The target is ATP synthase mitochondrial F1 complex assembly factor 1 from Pentapetalae, possibly a single domain of it.

Target sequence: MKTKLYHLLEHRAADCRYFVIPVWKGSGYTTMFMQVQMPHILFTGLEDYKARGTQAAPYFTVSHYKEFAETKDLVLIRGDIVFVNKLTDSEAKWLLETAQSFYLNDTRYKLVERFNKKTSEFDFKDVLRALDMPVM

Starting nanobody, numbered sequentially: QVQLQESGGGLVQAGGSLRLSCAASGTSLSPIDMGWYRQAPGKERELVAGILTIGFAFYADSVKSRFTISRDNAKNTVYLQMNSLKPEDTAVYYCAAREFKGRFETYWGQGTQVTVSS

Predicted starting complex, target first:
């Protein structure tokens, strides 16, 4: 990713460390709990995290490498799928791109801020609507 | 290295209350998610309550509405208020922190015994 976008992500992630993202599974969705401590992003099953807390293993981890940020205007990104039976390659790629869209799009980022700063006012249905997913 | 020390355990009659404390040294807890866990003899260690750095708390179903987790970042301490205690709450209670710094590391306290008599 371009260095300027990485810096925006890093700045916003320092202010807002958590989010929730639905991953479509055909007949419904499962919700991922996102935890950000740059240069790292962790994705854990939300129900797993609620059941196990800090002992829940992430399903998907993302690492950023800044070695070429100043010389080549480039930040390298590596995603590691920890449990391949929980997330496919395409689901993990979609999840990362979707997380980036919530942090880098100004309208979508308002939902991230609400989750972190006004959690009692947060409504997950607004995330579903932002992703054009069924709201039940 | 993070060191966690629990205190506040003891013997209490059913219906009573206890407040557990988890004091940390070696690092600040403010950027770290915390949890309380318990283990009864012959059982697996289970989550009791967790708290995010933003103050959002979540609980095991068995303790919901009776227990309250809180954090005081100024004192580098996490608390577990336990009300309406039952004999089945008898266990060793552990506080835990998980830090990601290239690798996942979970830090555990030594544990504090809670015994609830009928």
């Amino acid at each position: 990713m371009k260095t300027k976008l990485y810096h925006l992500l890093e700045h916003r992630a320092a202010d807002c460390r958590y989010f929730v993202i639905p991953v479509w599974k055909g007949s419904g969705y499962t919700t991922m709990f996102m935890q950000v401590q740059m240069p790292h992003i962790l994705f854990t099953g939300l129900e797993d995290y609620k059941a196990r807390g800090t002992q829940a293993a992430p399903y998907f981890t993302v690492s950023h490498y800044k070695e070429f940020a100043e010389t080549k205007d480039l930040v390298l990104i590596r995603g590691d799928i920890v449990f391949v039976n929980k997330l496919t390659d395409s689901e993990a790629k979609w999840l990362l791109e979707t997380a980036q869209s919530f942090y880098l799009n100004d309208t979508r980022y308002k939902l991230v801020e609400r989750f972190n700063k006004k959690t009692s006012e947060f409504d997950f249905k607004d995330v579903l609507r932002a992703l054009d997913m069924p709201v039940m | 290295q993070v060191q966690l020390q629990e205190s506040g355990g003891g013997l209490v009659q059913a219906g009573g209350s206890l407040r557990l404390s988890c004091a940390a040294s070696g690092t600040s807890l403010s950027p770290i998610d915390m949890g309380w866990y318990r283990q009864a003899p012959g059982k697996e260690r289970e989550l009791v309550a967790g708290i995010l750095t933003i103050g959002f708390a979540f609980y095991a179903d068995s303790v919901k509405s009776r227990f309250t987790i809180s954090r005081d970042n100024a004192k580098n301490t996490v608390y577990l208020q336990m009300n309406s205690l039952k004999p089945e709450d008898t266990a060793v209670y552990y506080c835990a922190a998980r830090e990601f710094k290239g690798r996942f590391e979970t830090y555990w306290g030594q544990g504090t015994q809670v015994t609830v008599s009928s």

All structures and binding effects here are predicted by computation, and none is measured in a lab.

## Trial 1: positions 56 and 98

Against the target, the F56->D/R98->Y variant is predicted to perform far worse than the starting design. The binder's R98, in CDR3, hydrogen-bonds to the backbone of target T54 and A56. Tyrosine still rests against T54 but loses those bonds, which probably outweighs the closer contact CDR2's D56 makes with target T119.

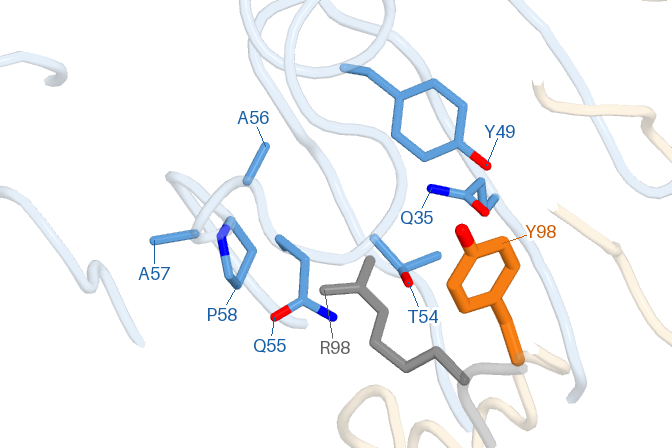
R98->Y near target T54, Q55 and A56, with the old side chain gray, the new one orange and target residues blue. These views use one predicted model apiece and draw its polar contacts as dashes; the text goes by what most predictions agree on, which may be fewer bonds.

## Trial 2: positions 33 and 58

Should the binder carry D33->N/F58->V, its predicted affinity falls sharply. CDR1's D33 hydrogen-bonds to target Y18, while CDR2's F58 lies across target Y49, K50 and G53. The variant cannot be placed reliably, so blaming either the lost charge or the lost ring is an inference.

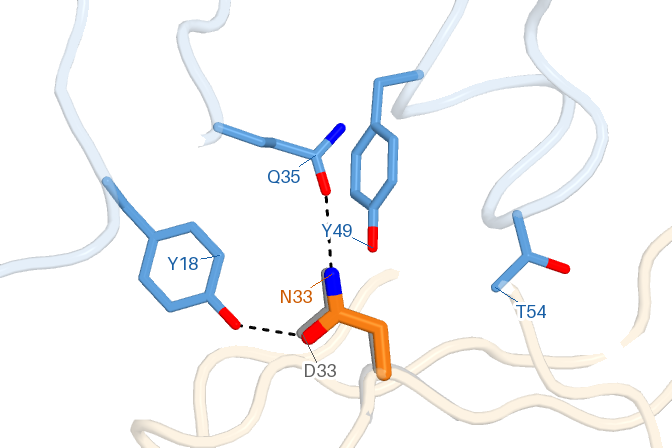
D33->N beside target Y18, Q35 and Y49.

## Trial 3: positions 52 and 53

If L52->S/T53->S is made, binding is likely to be much poorer. In CDR2, L52 nestles against the target's aromatic Y18, F33 and Y49, and T53 hydrogen-bonds to target R17 and Y18. No dependable pose emerges, plausibly because serine is too small and polar to cover that aromatic patch.

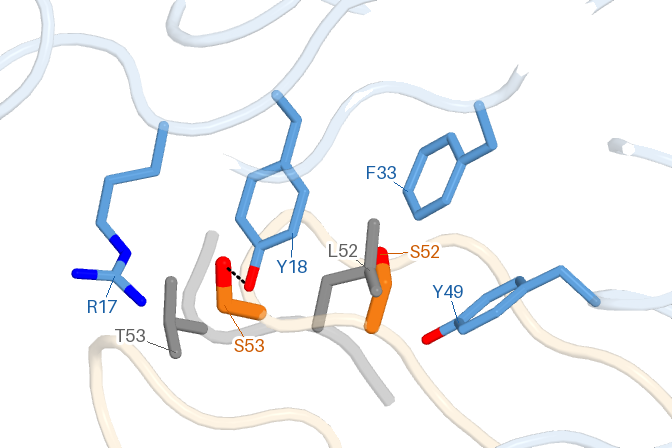
L52->S/T53->S with target R17, Y18, F33 and Y49.

## Trial 4: positions 58, 100, 102 and 104

Predicted engagement of the target by the F58->Y/F100->D/G102->N/F104->L variant wanes severely. In the starting CDR3, F100 leans on target H40, G102 grazes it, and F104 covers target L42 and P58. Removing both rings may cost hydrophobic contact, but the pose is uncertain and the effect of the added hydroxyl at 58 cannot be separated out.

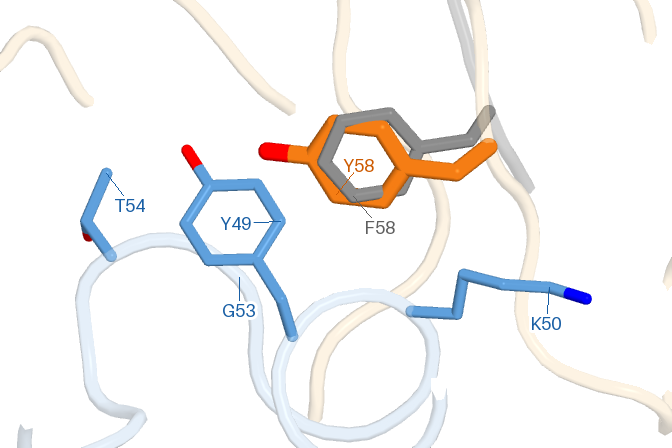
F58->Y next to target Y49, K50 and G53.

## Trial 5: positions 53, 96, 98 and 100

T53->W/A96->F/R98->I/F100->Q seems to hurt predicted binding badly. It removes the side chains that hydrogen-bond to target R17 and Y18 (T53) and to the target backbone (R98), along with F100's ring against H40. It also puts a large ring where A96 just reaches target T54. Lost bonds and crowding are both possible causes, as there is no trustworthy pose to inspect.

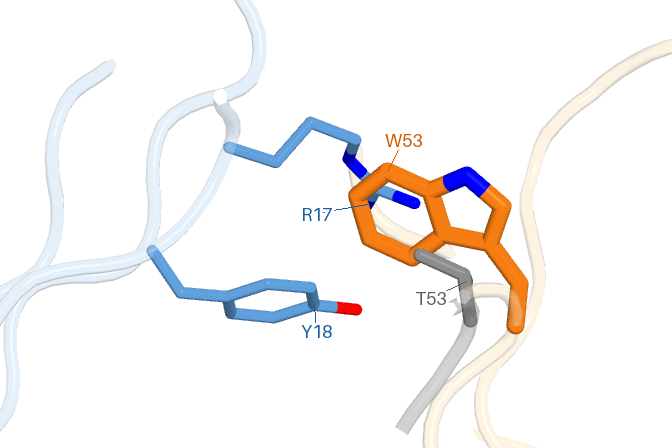
T53->W near target R17 and Y18, with the variant overlaid on the earlier pose.

## Trial 6: positions 52 and 54

The L52->M/I54->Y variant is predicted to do far worse than the starting design. The binder's L52 and I54 both press against target Y18. Their replacements remain largely hydrophobic, yet the complex no longer settles into a clear arrangement, suggesting that shape matters here as well.

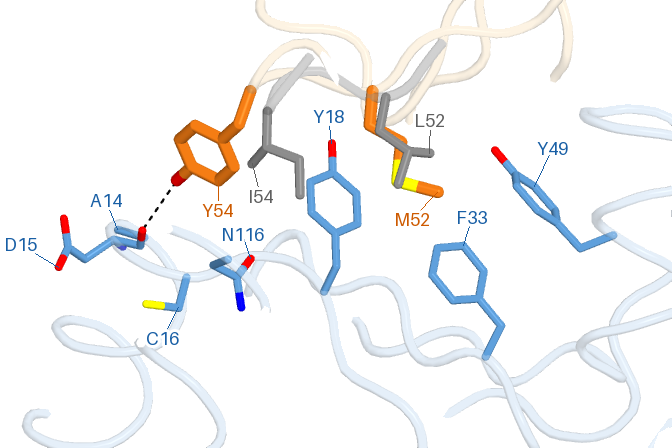
L52->M/I54->Y around target Y18, F33 and N116.

## Trial 7: positions 32, 53, 100 and 103

With I32->L/T53->D/F100->S/R103->I, predicted affinity rises. Where I32 only brushes target R17, L32 fits against R17, Y18 and Q37 and bonds to Y18 through its backbone. D53 keeps a hydrogen bond to Y18 and adds a salt bridge with R17. In CDR3, S100 gives up the contact with target H40 but makes a backbone bond to Q37, while I103 takes over at H40.

The binder's D33 lets go of Y18, so there is some trade-off. No single mutation can claim the gain, and all four go forward as the current lead.

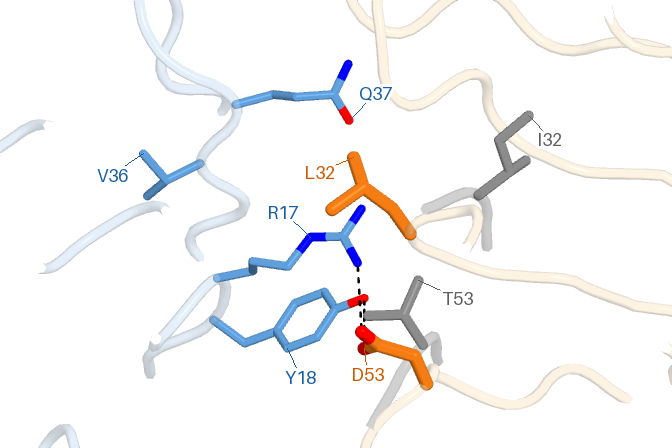
I32->L/T53->D with target R17, Y18 and Q37.

## Trial 8: positions 104 and 106

If F104->M/T106->H is made, binding is likely to be much poorer than the current lead's. The lead's F104 spreads over target Q35, V36, Q37, H40, I41 and L42, whereas methionine finds no stable contact. H106 preserves threonine's hydrogen bond to target T54, so the lost ring is the likelier culprit. The pose also shifts, and CDR1 loses its hold on target R17.

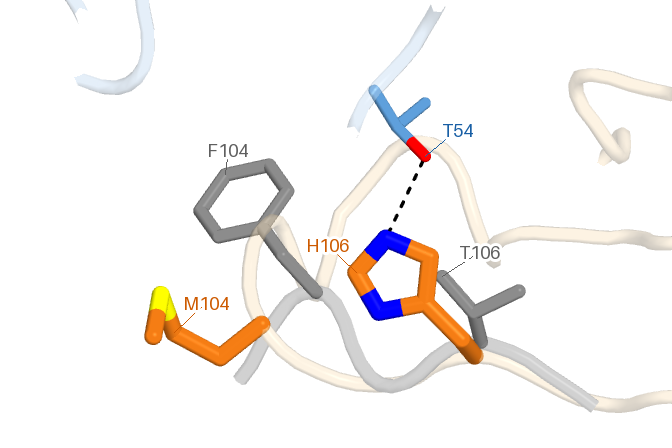
F104->M/T106->H and target T54, with the old binder overlaid on the new pose.

## Trial 9: positions 32 and 58

Modelled engagement by the L32->F/F58->Y variant drops far below the current lead's. F32 keeps none of leucine's steady contacts with target R17, Y18 and Q37, perhaps because the rigid ring fits poorly there. Y58 stays on target Y49 and K50 and loses only G53, which points to position 32 as the larger problem.

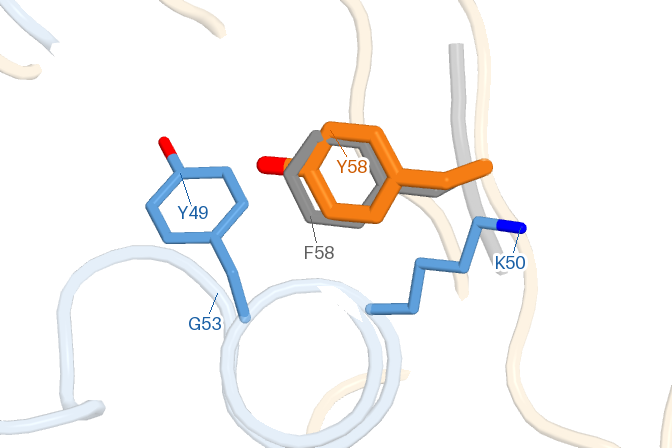
F58->Y alongside target Y49, K50 and G53.

## Trial 10: positions 30, 53, 58 and 104

S30->G/D53->G/F58->V/F104->L seems to hurt predicted binding greatly. Glycine at 53 erases the salt bridge to target R17, and glycine at 30 may loosen a backbone that bonds to the same arginine. Valine and leucine replace the rings covering target Y49 and the Q35 to L42 stretch. The resulting pose is too uncertain to rank these losses.

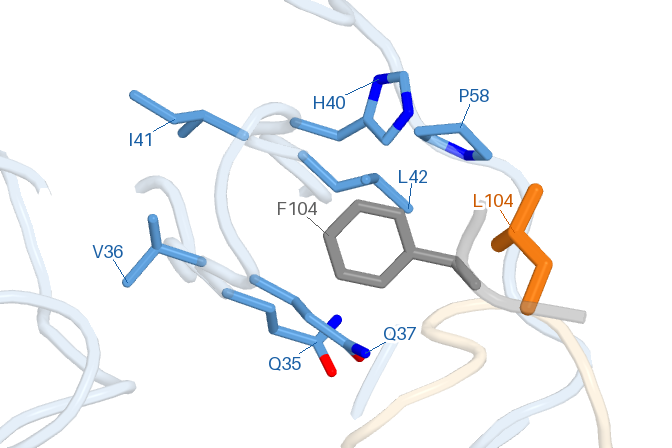
F104->L facing target Q35, Q37, H40 and L42.

## Trial 11: positions 58 and 101

Against the target, the F58->Y/K101->S variant is predicted to outperform the current lead. Y58 retains phenylalanine's contacts with target Y49, K50 and G53. K101 only skims target Q37, but S101 makes a backbone hydrogen bond to it, possibly because a small side chain lets the loop sit closer. Framework Y37 gains a bond to target T54, while D53's salt bridge and S30's bond to target R17 drop out.

Both mutations join the current lead. Tyrosine at 58 is evidently tolerated, though its own contribution is unknown.

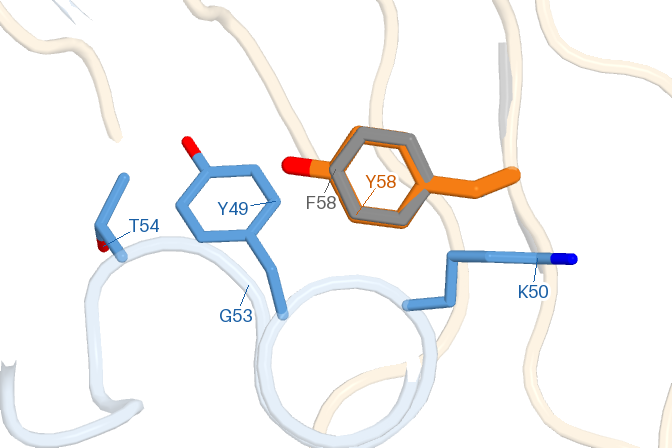
F58->Y with target Y49, K50, G53 and T54.

## Trial 12: positions 33, 52, 53 and 100

Should the binder carry D33->S/L52->N/D53->N/S100->N, its expected affinity falls steeply. In the current lead, D33 hydrogen-bonds to target Y49 and D53 to target Y18, L52 sits against Y18 and F33, and S100 makes only glancing contact. The variant has no well-defined placement. As in trial 3, a polar residue at 52 probably suits the aromatic patch poorly, and both acidic side chains are gone too.

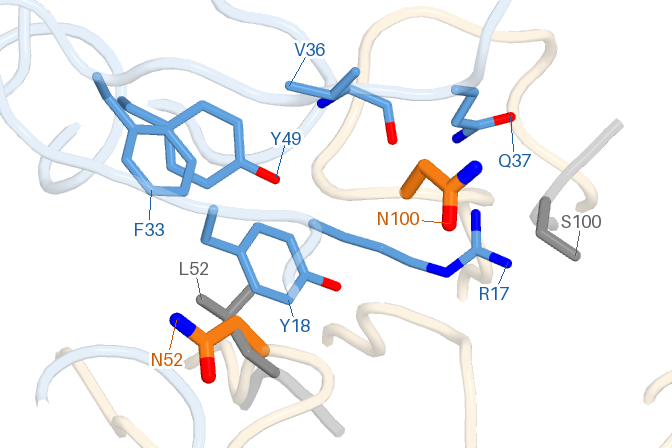
L52->N/S100->N near target Y18, F33 and Q37, with the variant overlaid on the earlier pose.

## Trial 13: positions 32, 33, 58 and 100

If L32->K/D33->S/Y58->H/S100->L is made, binding is likely to be far poorer. K32 brings a positive charge close to target R17, which should repel it, and S33 loses the bond to target Y49. H58 bonds to the backbone of target K50 and L100 contacts Q37, but these gains apparently do not compensate. The binder's R98 and F104 also lose contact with target Q35.

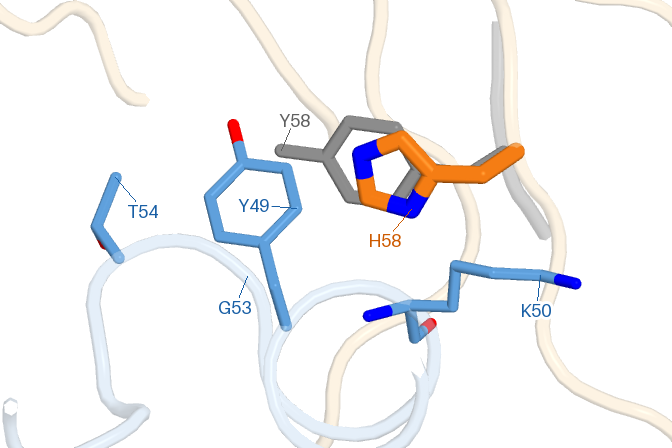
Y58->H beside target Y49, K50 and G53.

## Trial 14: positions 56 and 102

Predicted engagement by the F56->W/G102->N variant wanes relative to the current lead. F56 has no steady partner, while tryptophan reaches target F33, L46 and T119, and N102 keeps glycine's backbone bond to target Q37. These contacts do not explain the decline. The cost may lie elsewhere, since L32 slips off target R17 and D53 no longer rests against Y18.

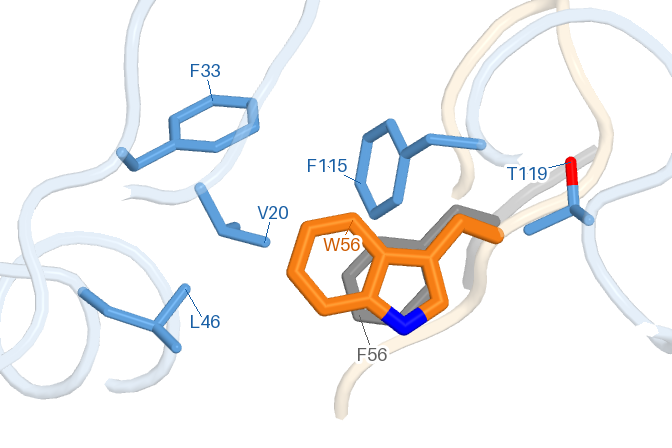
F56->W among target F33, L46 and T119.

## Trial 15: positions 33, 52, 53 and 102

D33->L/L52->P/D53->W/G102->L seems to hurt predicted binding severely. Hydrophobic side chains replace the aspartates that bond to target Y49 and Y18. Proline may distort CDR2, and leucine may strain the CDR3 backbone where G102 bonds to target Q37. These remain guesses without a credible pose.

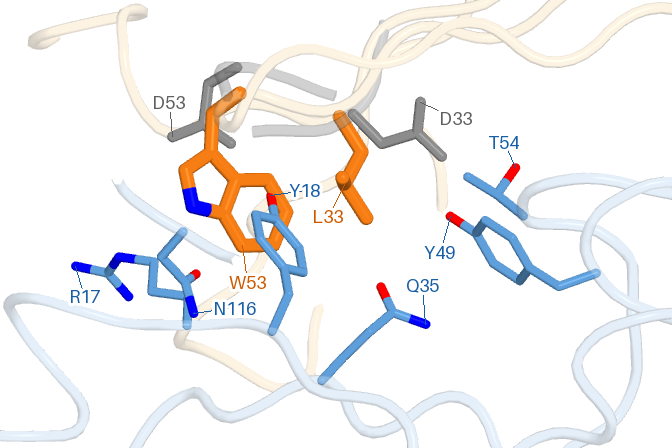
D33->L/D53->W near target R17, Y18 and Y49, with the variant overlaid on the earlier pose.

## Trial 16: positions 32, 100, 104 and 106

The L32->F/S100->A/F104->Y/T106->S variant is predicted to perform far worse than the current lead. It repeats the bulky F32 of trial 9, adds a hydroxyl to the ring lying on target V36 and L42, and trims T106 where it meets target T54. S100 has little contact to lose. The pose is again unresolved, so the cause is too.

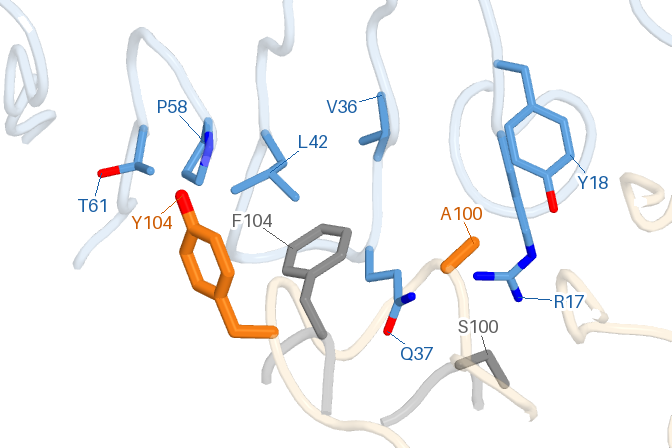
S100->A/F104->Y near target Q37, L42 and P58, with the variant overlaid on the earlier pose.

## What the predictions favor

The best design comes from trial 11 and carries I32->L/T53->D/F58->Y/F100->S/K101->S/R103->I. It is predicted to bind far better than the start, with a confidently modelled interface.

Final sequence: QVQLQESGGGLVQAGGSLRLSCAASGTSLSPLDMGWYRQAPGKERELVAGILDIGFAYYADSVKSRFTISRDNAKNTVYLQMNSLKPEDTAVYYCAARESSGIFETYWGQGTQVTVSS

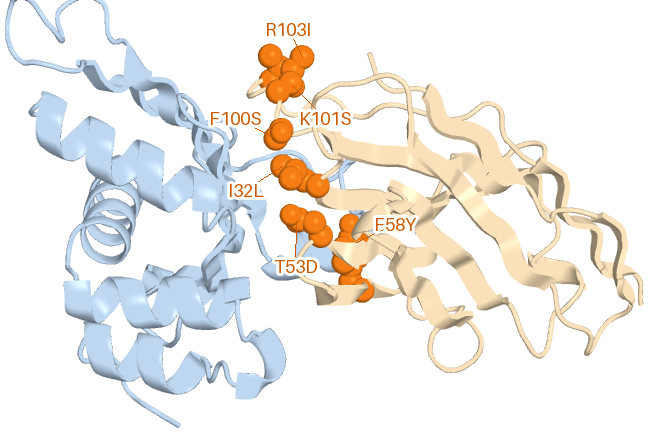
The whole final complex, with the target pale blue, the binder pale orange and the changed side chains as orange spheres.

Around target R17, Y18 and F33, the predictions favor aliphatic side chains at binder positions 32, 52 and 54, with a compact hydrogen-bonding residue such as aspartate at 53. Target Y49 pairs with the binder's D33 and with phenylalanine or tyrosine at 58.

Along target Q35 to L42, they favor F104 as a broad hydrophobic cover, with small residues at 100 to 102 in a loop whose backbone bonds to Q37. Target T54 takes hydrogen bonds from R98, T106 and framework Y37, while framework L47 and W108 cover the neighboring target residues.

The changes to avoid are a ring or positive charge at 32, polar residues at 52, tryptophan at 53, valine at 58, and replacing D33, R98 or F104. Every trial combines mutations, so these preferences are inferred from groups of changes.